Q: How can a small protein grip a site where exposed strand backbone and hydrophobic side chains lie among many charges? The target is a DUF1579 domain-containing protein from Burkholderiales.

Target sequence: MKEKNWESFEGEATVIGMLGDLASVEELRIPARNFSGMGLRILDVEKKLWADHWCNKKKGVLNPASWGSFIDGVGTWDSTDIDDGKTVITRGVWDRITPSSCRWYQAVSRDGGATWEENWIMDWQRAPTRLP

Starting minibinder: SDLIEQQLIYIFRSNGVPVRLKIVGRMPPPQLRPLAKESIDYLRRLSAGYGFEEDIRRLERLYDEAGKDPSKYDELFRRFNELEERVEEKINQ

Backbone model:
Amino acid sequence: MKEKNWESFEGEATVIGMLGDLASVEELRIPARNFSGMGLRILDVEKKLWADHWCNKKKGVLNPASWGSFIDGVGTWDSTDIDDGKTVITRGVWDRITPSSCRWYQAVSRDGGATWEENWIMDWQRAPTRLP
Amino acid sequence: SDLIEQQLIYIFRSNGVPVRLKIVGRMPPPQLRPLAKESIDYLRRLSAGYGFEEDIRRLERLYDEAGKDPSKYDELFRRFNELEERVEEKINQ
Repeated sequence: MKEKNWESFEGEATVIGMLGDLASVEELRIPARNFSGMGLRILDVEKKLWADHWCNKKKGVLNPASWGSFIDGVGTWDSTDIDDGKTVITRGVWDRITPSSCRWYQAVSRDGGATWEENWIMDWQRAPTRLP
Repeated sequence: SDLIEQQLIYIFRSNGVPVRLKIVGRMPPPQLRPLAKESIDYLRRLSAGYGFEEDIRRLERLYDEAGKDPSKYDELFRRFNELEERVEEKINQ
């Protein structure tokens, strides 16, 4: 399933909830990949869908919402993009969710969702409490 | 569980107190393009006026070379990170 030659790296995140945790802001930092950004997540109560707005530090621009929802404990967000003149679908998936851990992974489909290639996997764990 | 709010935010529940998380991630090797041209353009803009013009030109040349020879992506990523660190240090003086 996973490529044996994949490289591992460490990262960290800080998340704070707002509006009684109906919204949250995540700061993600992955120094080994020189990657950091911010995720703004808001529940649209009427649609029963979560908006996820991403901001890459290097762009400084908040992306339009990617919309997602949870079915049987698995959250899925799809977005479309153009790569080399062709439509691709990028899917983010949250699964294996417990009160203290989860997995997130990204996959891309180049054939309209018929097949998927995973290209980013993160295992998340709540860290021990630190002094504020 | 009954509410949509609980399904997404479950691990991130904070009650107004920041939650910290550790991450172990995995990705394909850097033979894939690890940097978008946009990242290099960002660094050029950030560094403007701080004396890094030749460093940026070298980095842009390396980006073009890596487009022809994927084995250079590791060097490209490393040199980008090193230059970004130097630029940020200079700006924060």

A: The starting binder threads a strand between target strands, with helices on either side. All structures here are modelled, so every effect on binding is a prediction, not a measurement. Each trial changes the parent, the best binder so far.

Q: What does Pro28Lys do? This loop proline rests against target Trp6 and Asn119.

A: The score is essentially unchanged, so the parent stays. Lysine keeps both contacts, adding a salt bridge to target Glu117 and a backbone hydrogen bond to target Asn119. Losing proline's rigidity may offset those gains.

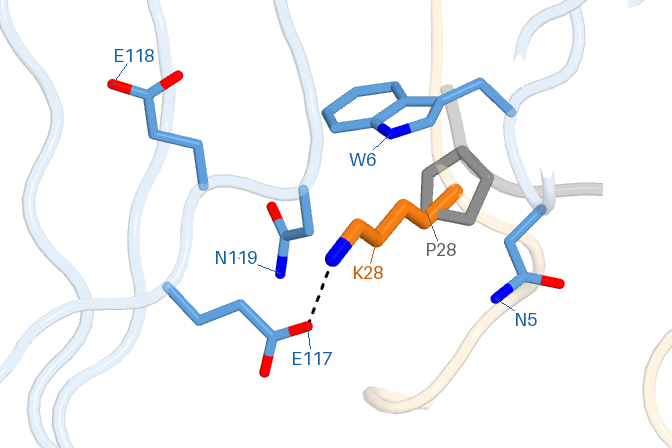
Pro28Lys near target Trp6, Glu117 and Asn119, with the old side chain gray, the new orange and target residues blue. The close-ups each come from a single predicted structure, whose polar contacts are dashed; a bond that most other predictions lack is treated as absent in the text.

Q: And Pro18Asn, at a loop position touching target Ile16?

A: That is expected to hurt. No reliable bound arrangement emerges, so contacts cannot explain why.

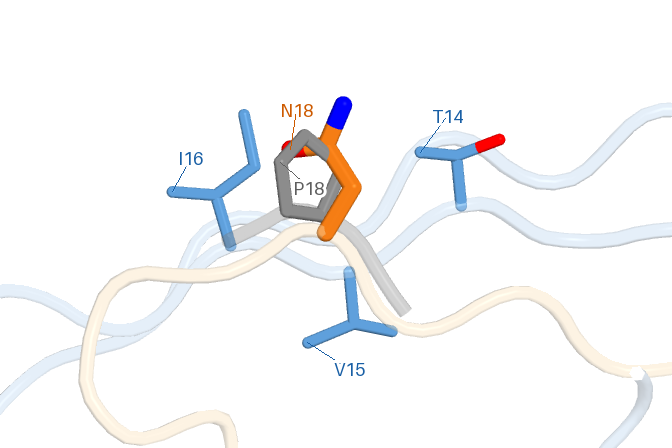
Pro18Asn beside target Thr14, Val15 and Ile16.

Q: Ile9, in the binder's first helix, contacts target Asp21 and Trp50. What about Ile9Pro?

A: It is superior by the score and becomes the parent. Proline lies against target Phe70 and Ile97, while binder Tyr10 gains a backbone hydrogen bond to target Arg126. Proline usually disrupts helices, but here it may reshape one to suit a hydrophobic patch.

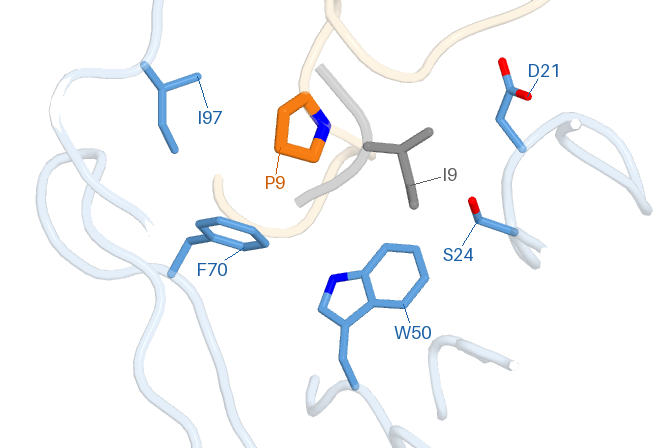
Ile9Pro among target Asp21, Trp50, Phe70 and Ile97.

Q: How does Tyr42Leu fare, where the second helix meets target Lys57 and Lys58?

A: It is inferior by the score. The binder shifts, and leucine only grazes target Val61. A broad aromatic ring probably supports the lysines' long carbon chains better.

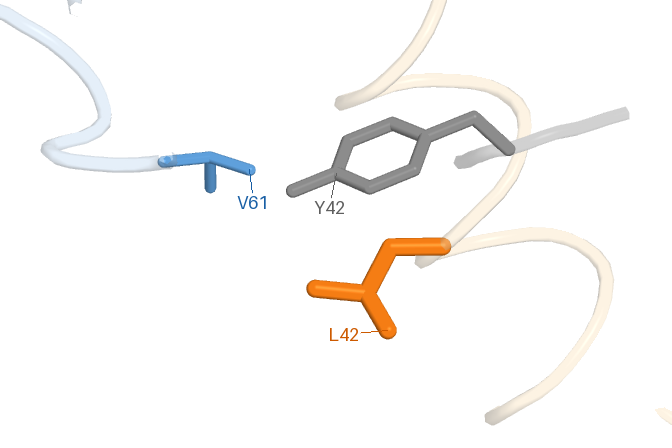
Tyr42Leu near target Val61, with the parent overlaid on the new pose.

Q: Binder Ile23, in the strand, pairs with target Gly11 and nestles against it, Glu12, Met122 and Trp124. What happens with Ile23Leu?

A: The change is expected to hurt. Backbone pairing survives, but leucine trades target Glu12 for Phe9, and the binder's fourth helix loses some packing. Isoleucine's branching near the backbone may suit this strand better.

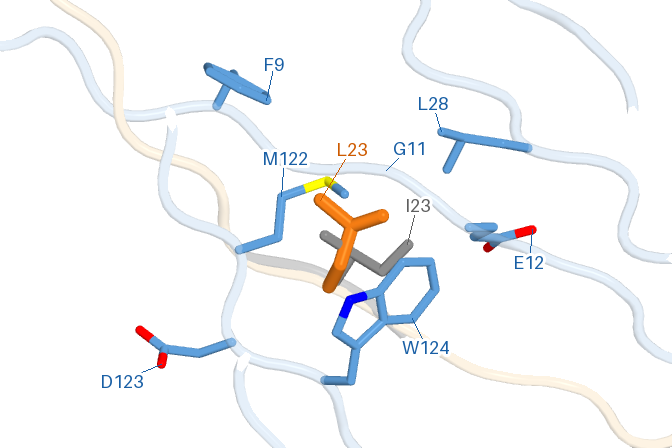
Ile23Leu among target Phe9, Gly11, Met122 and Trp124.

Q: Back at the loop touching target Ile16, what about Pro18Lys?

A: It roughly ties with the parent and is not kept. The binder shifts, and the lysine's backbone bonds with that of target Ala127. Proline is thus replaceable, though why lysine is tolerated and asparagine is not remains unclear.

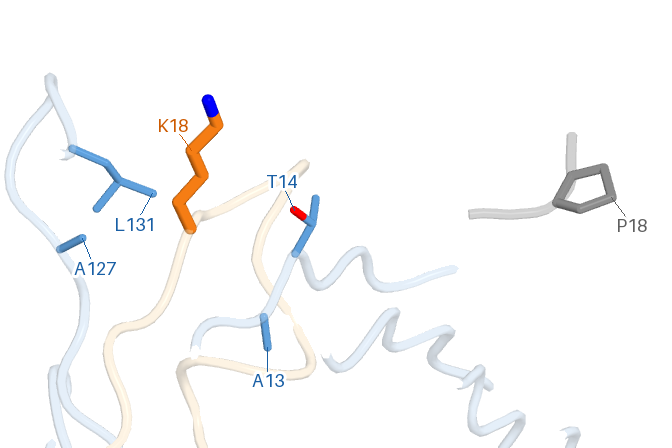
Pro18Lys near target Thr14 and Ala127, with the parent overlaid on the new pose.

Q: Met27 ends the binder's strand, pairing with target Glu7 and contacting target Phe9, Arg33 and Trp120. How does Met27Asp compare?

A: By the score, it is inferior. In a shifted pose, aspartate forms a salt bridge with target Lys4 and backbone hydrogen bonds to target Gln106 and Asn119. These apparently cannot replace methionine's fit against aromatic rings.

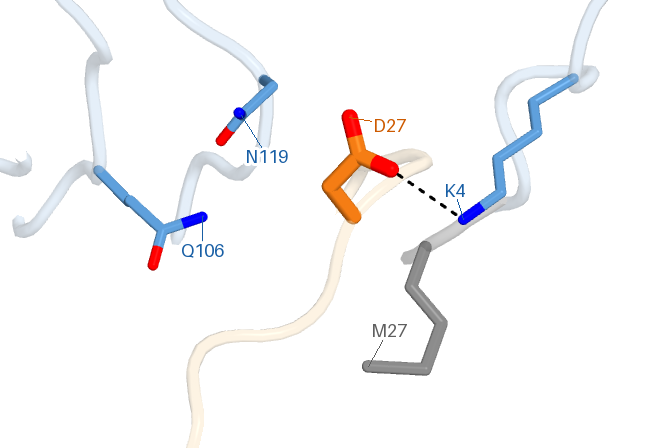
Met27Asp near target Lys4, Gln106 and Asn119, with the parent overlaid on the new pose.

Q: And Val24Pro, where the strand's backbone pairs with target Asp123?

A: It is expected to hurt greatly, and the binder finds no dependable placement. Proline lacks an amide hydrogen and restricts the backbone, which probably breaks the pairing.

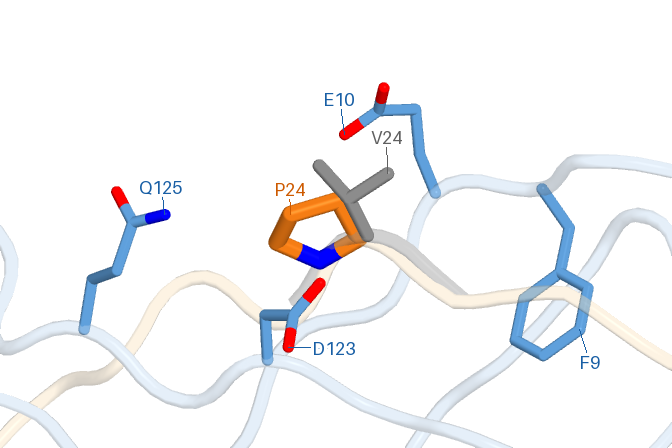
Val24Pro near target Glu10, Asp123 and Gln125.

Q: Glu38, in the binder's second helix, forms a salt bridge with target Lys59. What does Glu38Asp do?

A: It makes little difference, and the parent stays. The shorter aspartate hardly reaches that lysine, suggesting the bridge contributes little.

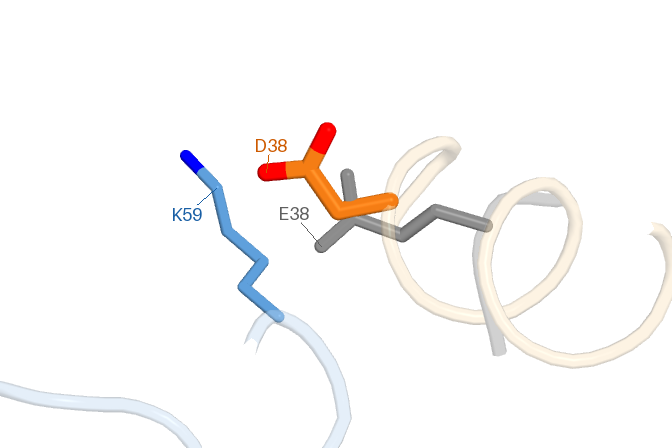
Glu38Asp beside target Lys59.

Q: What about Met27Pro, replacing the methionine that pairs with target Glu7 and meets target Phe9, Arg33 and Trp120?

A: This variant is far inferior by the score, with no trustworthy pose. Proline probably sacrifices both the packing and the backbone pairing.

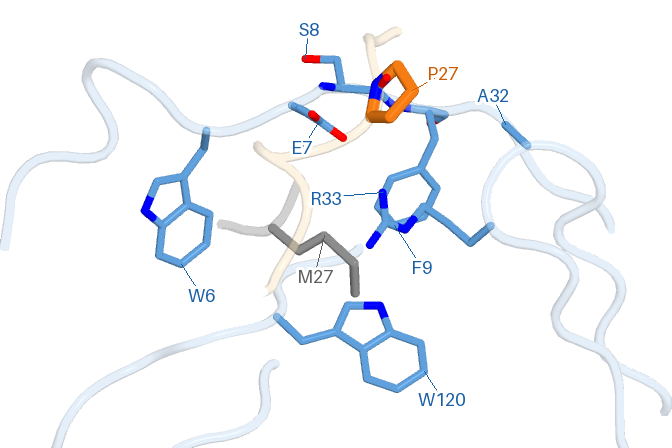
Met27Pro overlaid on the parent's pose, near target Glu7, Phe9 and Trp120.

Q: Leu8, in the binder's first helix, touches target Asp21, Ser24 and Trp50. How does Leu8Ser fare?

A: Serine is expected to hurt. It merely brushes target Asp21 and Trp50, and binder Tyr10 loses contacts too. A small polar group probably covers the tryptophan poorly.

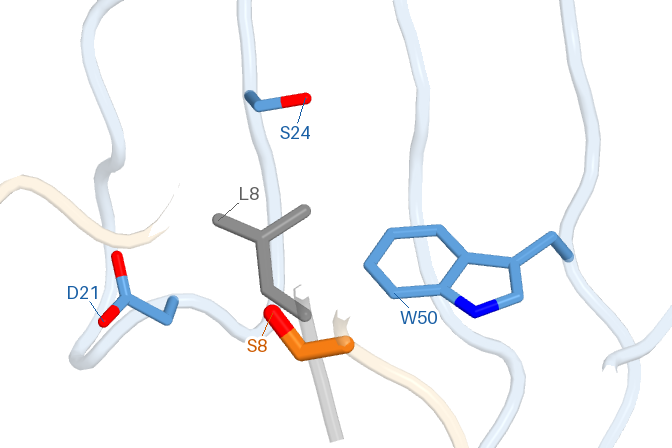
Leu8Ser near target Asp21, Ser24 and Trp50.

Q: Binder Arg20, in the strand, forms a salt bridge with target Glu12, sits near target Arg29 and pairs with target Ala127. What follows from Arg20Glu?

A: The score stays about level, so arginine remains. Glutamate keeps the pairing, hydrogen-bonds to target Thr14 and forms salt bridges with target Arg29 and Arg130. This mixed surface seems to offer partners for either charge.

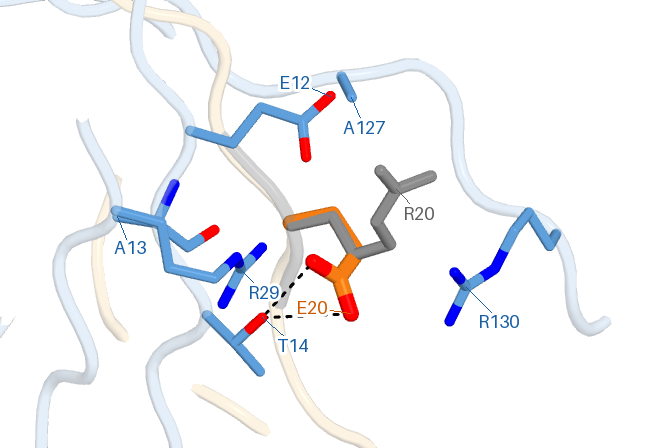
Arg20Glu among target Glu12, Thr14, Arg29 and Arg130.

Q: And Glu38Ser, again at the salt bridge to target Lys59?

A: It is expected neither to help nor to hurt, and is set aside. Serine skims target Asp83, while binder Tyr42 moves from target Lys58 to Lys59. Again the bridge looks dispensable.

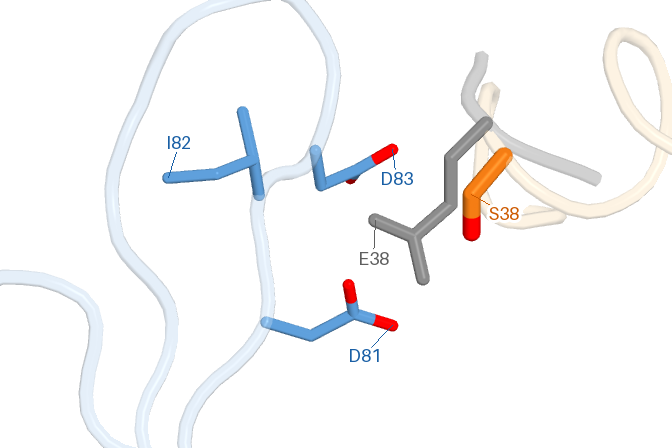
Glu38Ser near target Asp83, with the parent overlaid on the new pose.

Q: The binder's Arg33, in the second helix, has no lasting target contact. What about Arg33Gln?

A: The two score about alike, and the parent stands. Glutamine finds no steady partner either, consistent with a position outside the interface.

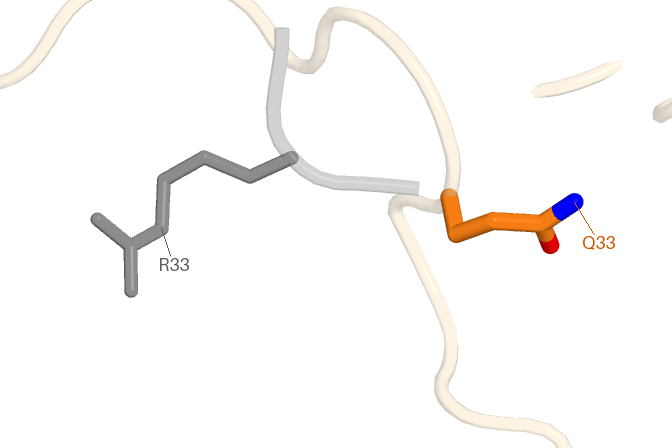
Arg33Gln with the parent overlaid on the new pose and no target residue close enough to draw.

Q: Gln6, in the binder's first helix, touches target Leu43, Ser69 and Phe70, with hydrogen bonds to target Trp50 and Phe70. What does Gln6Asp do?

A: No real effect is expected, and it is not adopted. Aspartate barely reaches target Phe70, but binder Gln7 now bonds to that residue's backbone, perhaps compensating.

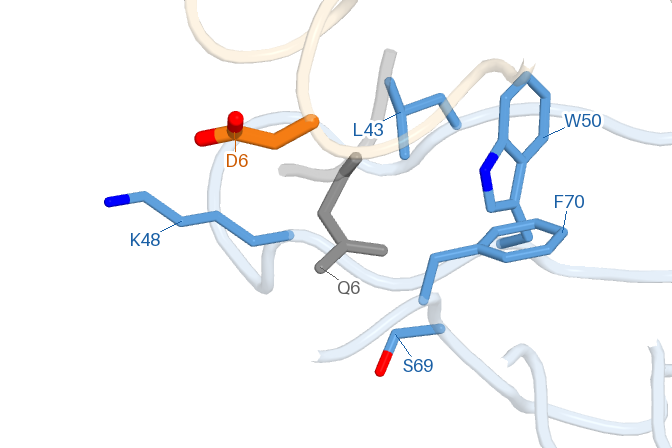
Gln6Asp near target Leu43, Trp50 and Phe70.

Q: Binder Arg26, in the strand, forms salt bridges with target Glu3 and Asp123, lies against target Trp6 and Ile121, and pairs with the latter. How about Arg26Asn?

A: Asparagine is inferior by the score. It still touches target Trp6, but the bridges vanish, the binder shifts and pairing moves to target Asn119. Arginine's reach and charge may hold the strand in register.

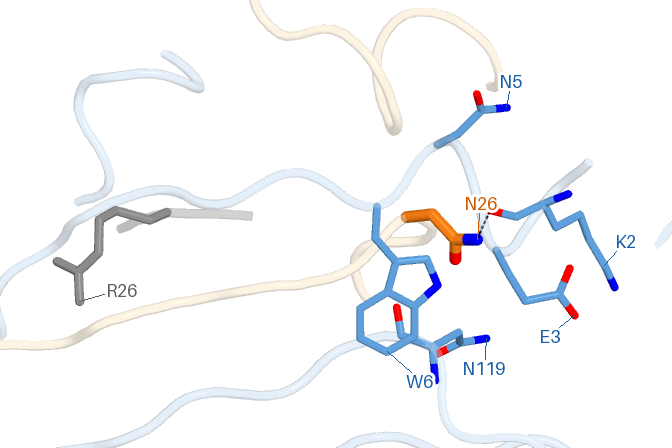
Arg26Asn near target Glu3, Trp6 and Asn119, with the parent overlaid on the new pose.

Q: Glu5, in the binder's first helix, hydrogen-bonds to the backbone of target Asp72, close to its negative charge. What does Glu5Lys do?

A: It is expected to help greatly, and becomes the parent. Lysine itself has no steady target contact, but binder Arg26, Gln31 and Leu32 gain packing against target Ser8, Asn119 and Glu7, respectively, while some other contacts go. Relieving repulsion may let the whole binder settle better.

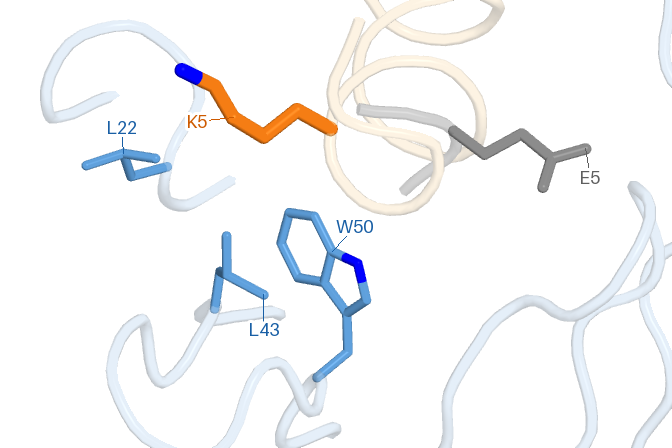
Glu5Lys near target Leu22, Leu43 and Trp50, with the earlier parent overlaid on the new pose.

Q: And Arg58Glu, at a third-helix position with no regular target contact?

A: By the score, it is far inferior. Glutamate also lacks a target partner, and contacts elsewhere rearrange without clearly explaining the loss. The reversal might disturb the binder's own charge balance.

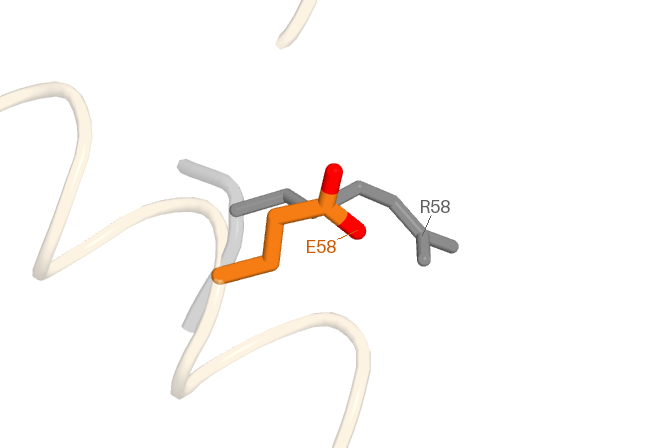
Arg58Glu with the parent overlaid on the new pose and no target residue within drawing range.

Q: Ile11, in the binder's first helix, touches target Ser101 and Cys102, and its backbone bonds to target Arg126. What about Ile11Val?

A: It comes out about even, so isoleucine stays. Valine preserves those contacts and also lies against target Ser100 and Arg126, suggesting that a smaller branched side chain suffices.

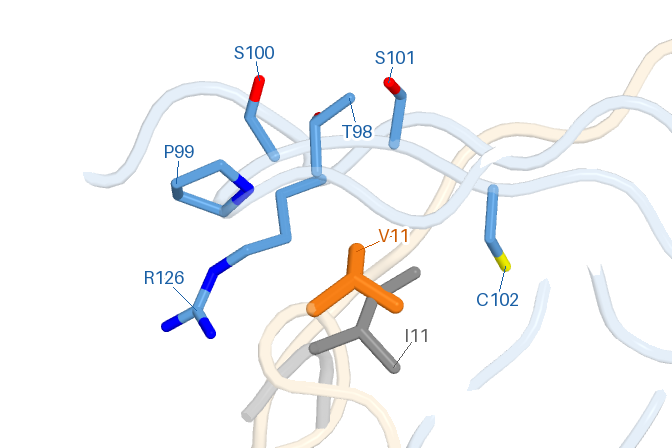
Ile11Val among target Ser100, Ser101, Cys102 and Arg126.

Q: Which design is best overall?

A: The one carrying Ile9Pro and Glu5Lys. It is far superior to the start by the score, with a confidently predicted interface.

Final sequence: SDLIKQQLPYIFRSNGVPVRLKIVGRMPPPQLRPLAKESIDYLRRLSAGYGFEEDIRRLERLYDEAGKDPSKYDELFRRFNELEERVEEKINQ

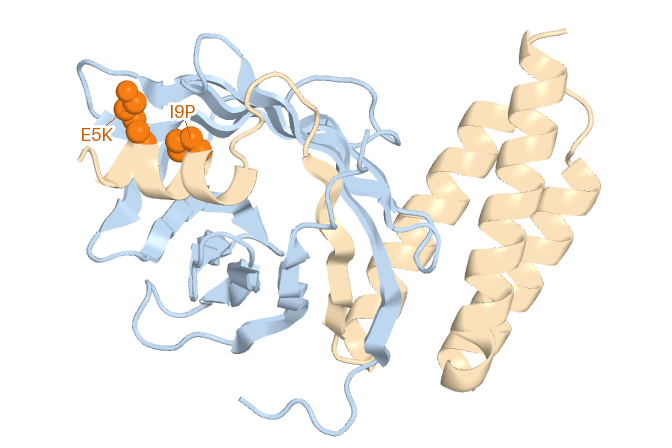
The final complex, with the target pale blue, the binder pale orange and the side chains from Glu5Lys and Ile9Pro as orange spheres.

Q: What does this target want from a binder?

A: The predictions favor an unbroken strand from binder Val19 to Met27, paired with target backbone on both edges. Along it, they favor branched isoleucine at 23, long, positive arginine at 26 and hydrophobic methionine at 27. Binder Phe12 and Leu21 also lie against target Val15 and Trp124, though no trial tests them.

In the binder's helices, the predictions prefer lysine over glutamate at 5, hydrophobic leucine at 8, proline at 9, a branched nonpolar residue at 11 and aromatic tyrosine at 42. Positions 6, 20, 28, 33 and 38 tolerate the changes tried, and extra salt bridges bring no expected gain by themselves.

They disfavor proline at binder positions 24 and 27, asparagine at 18, short polar replacements at 8, 26 and 27, and glutamate at 58, even though that position lies away from the interface.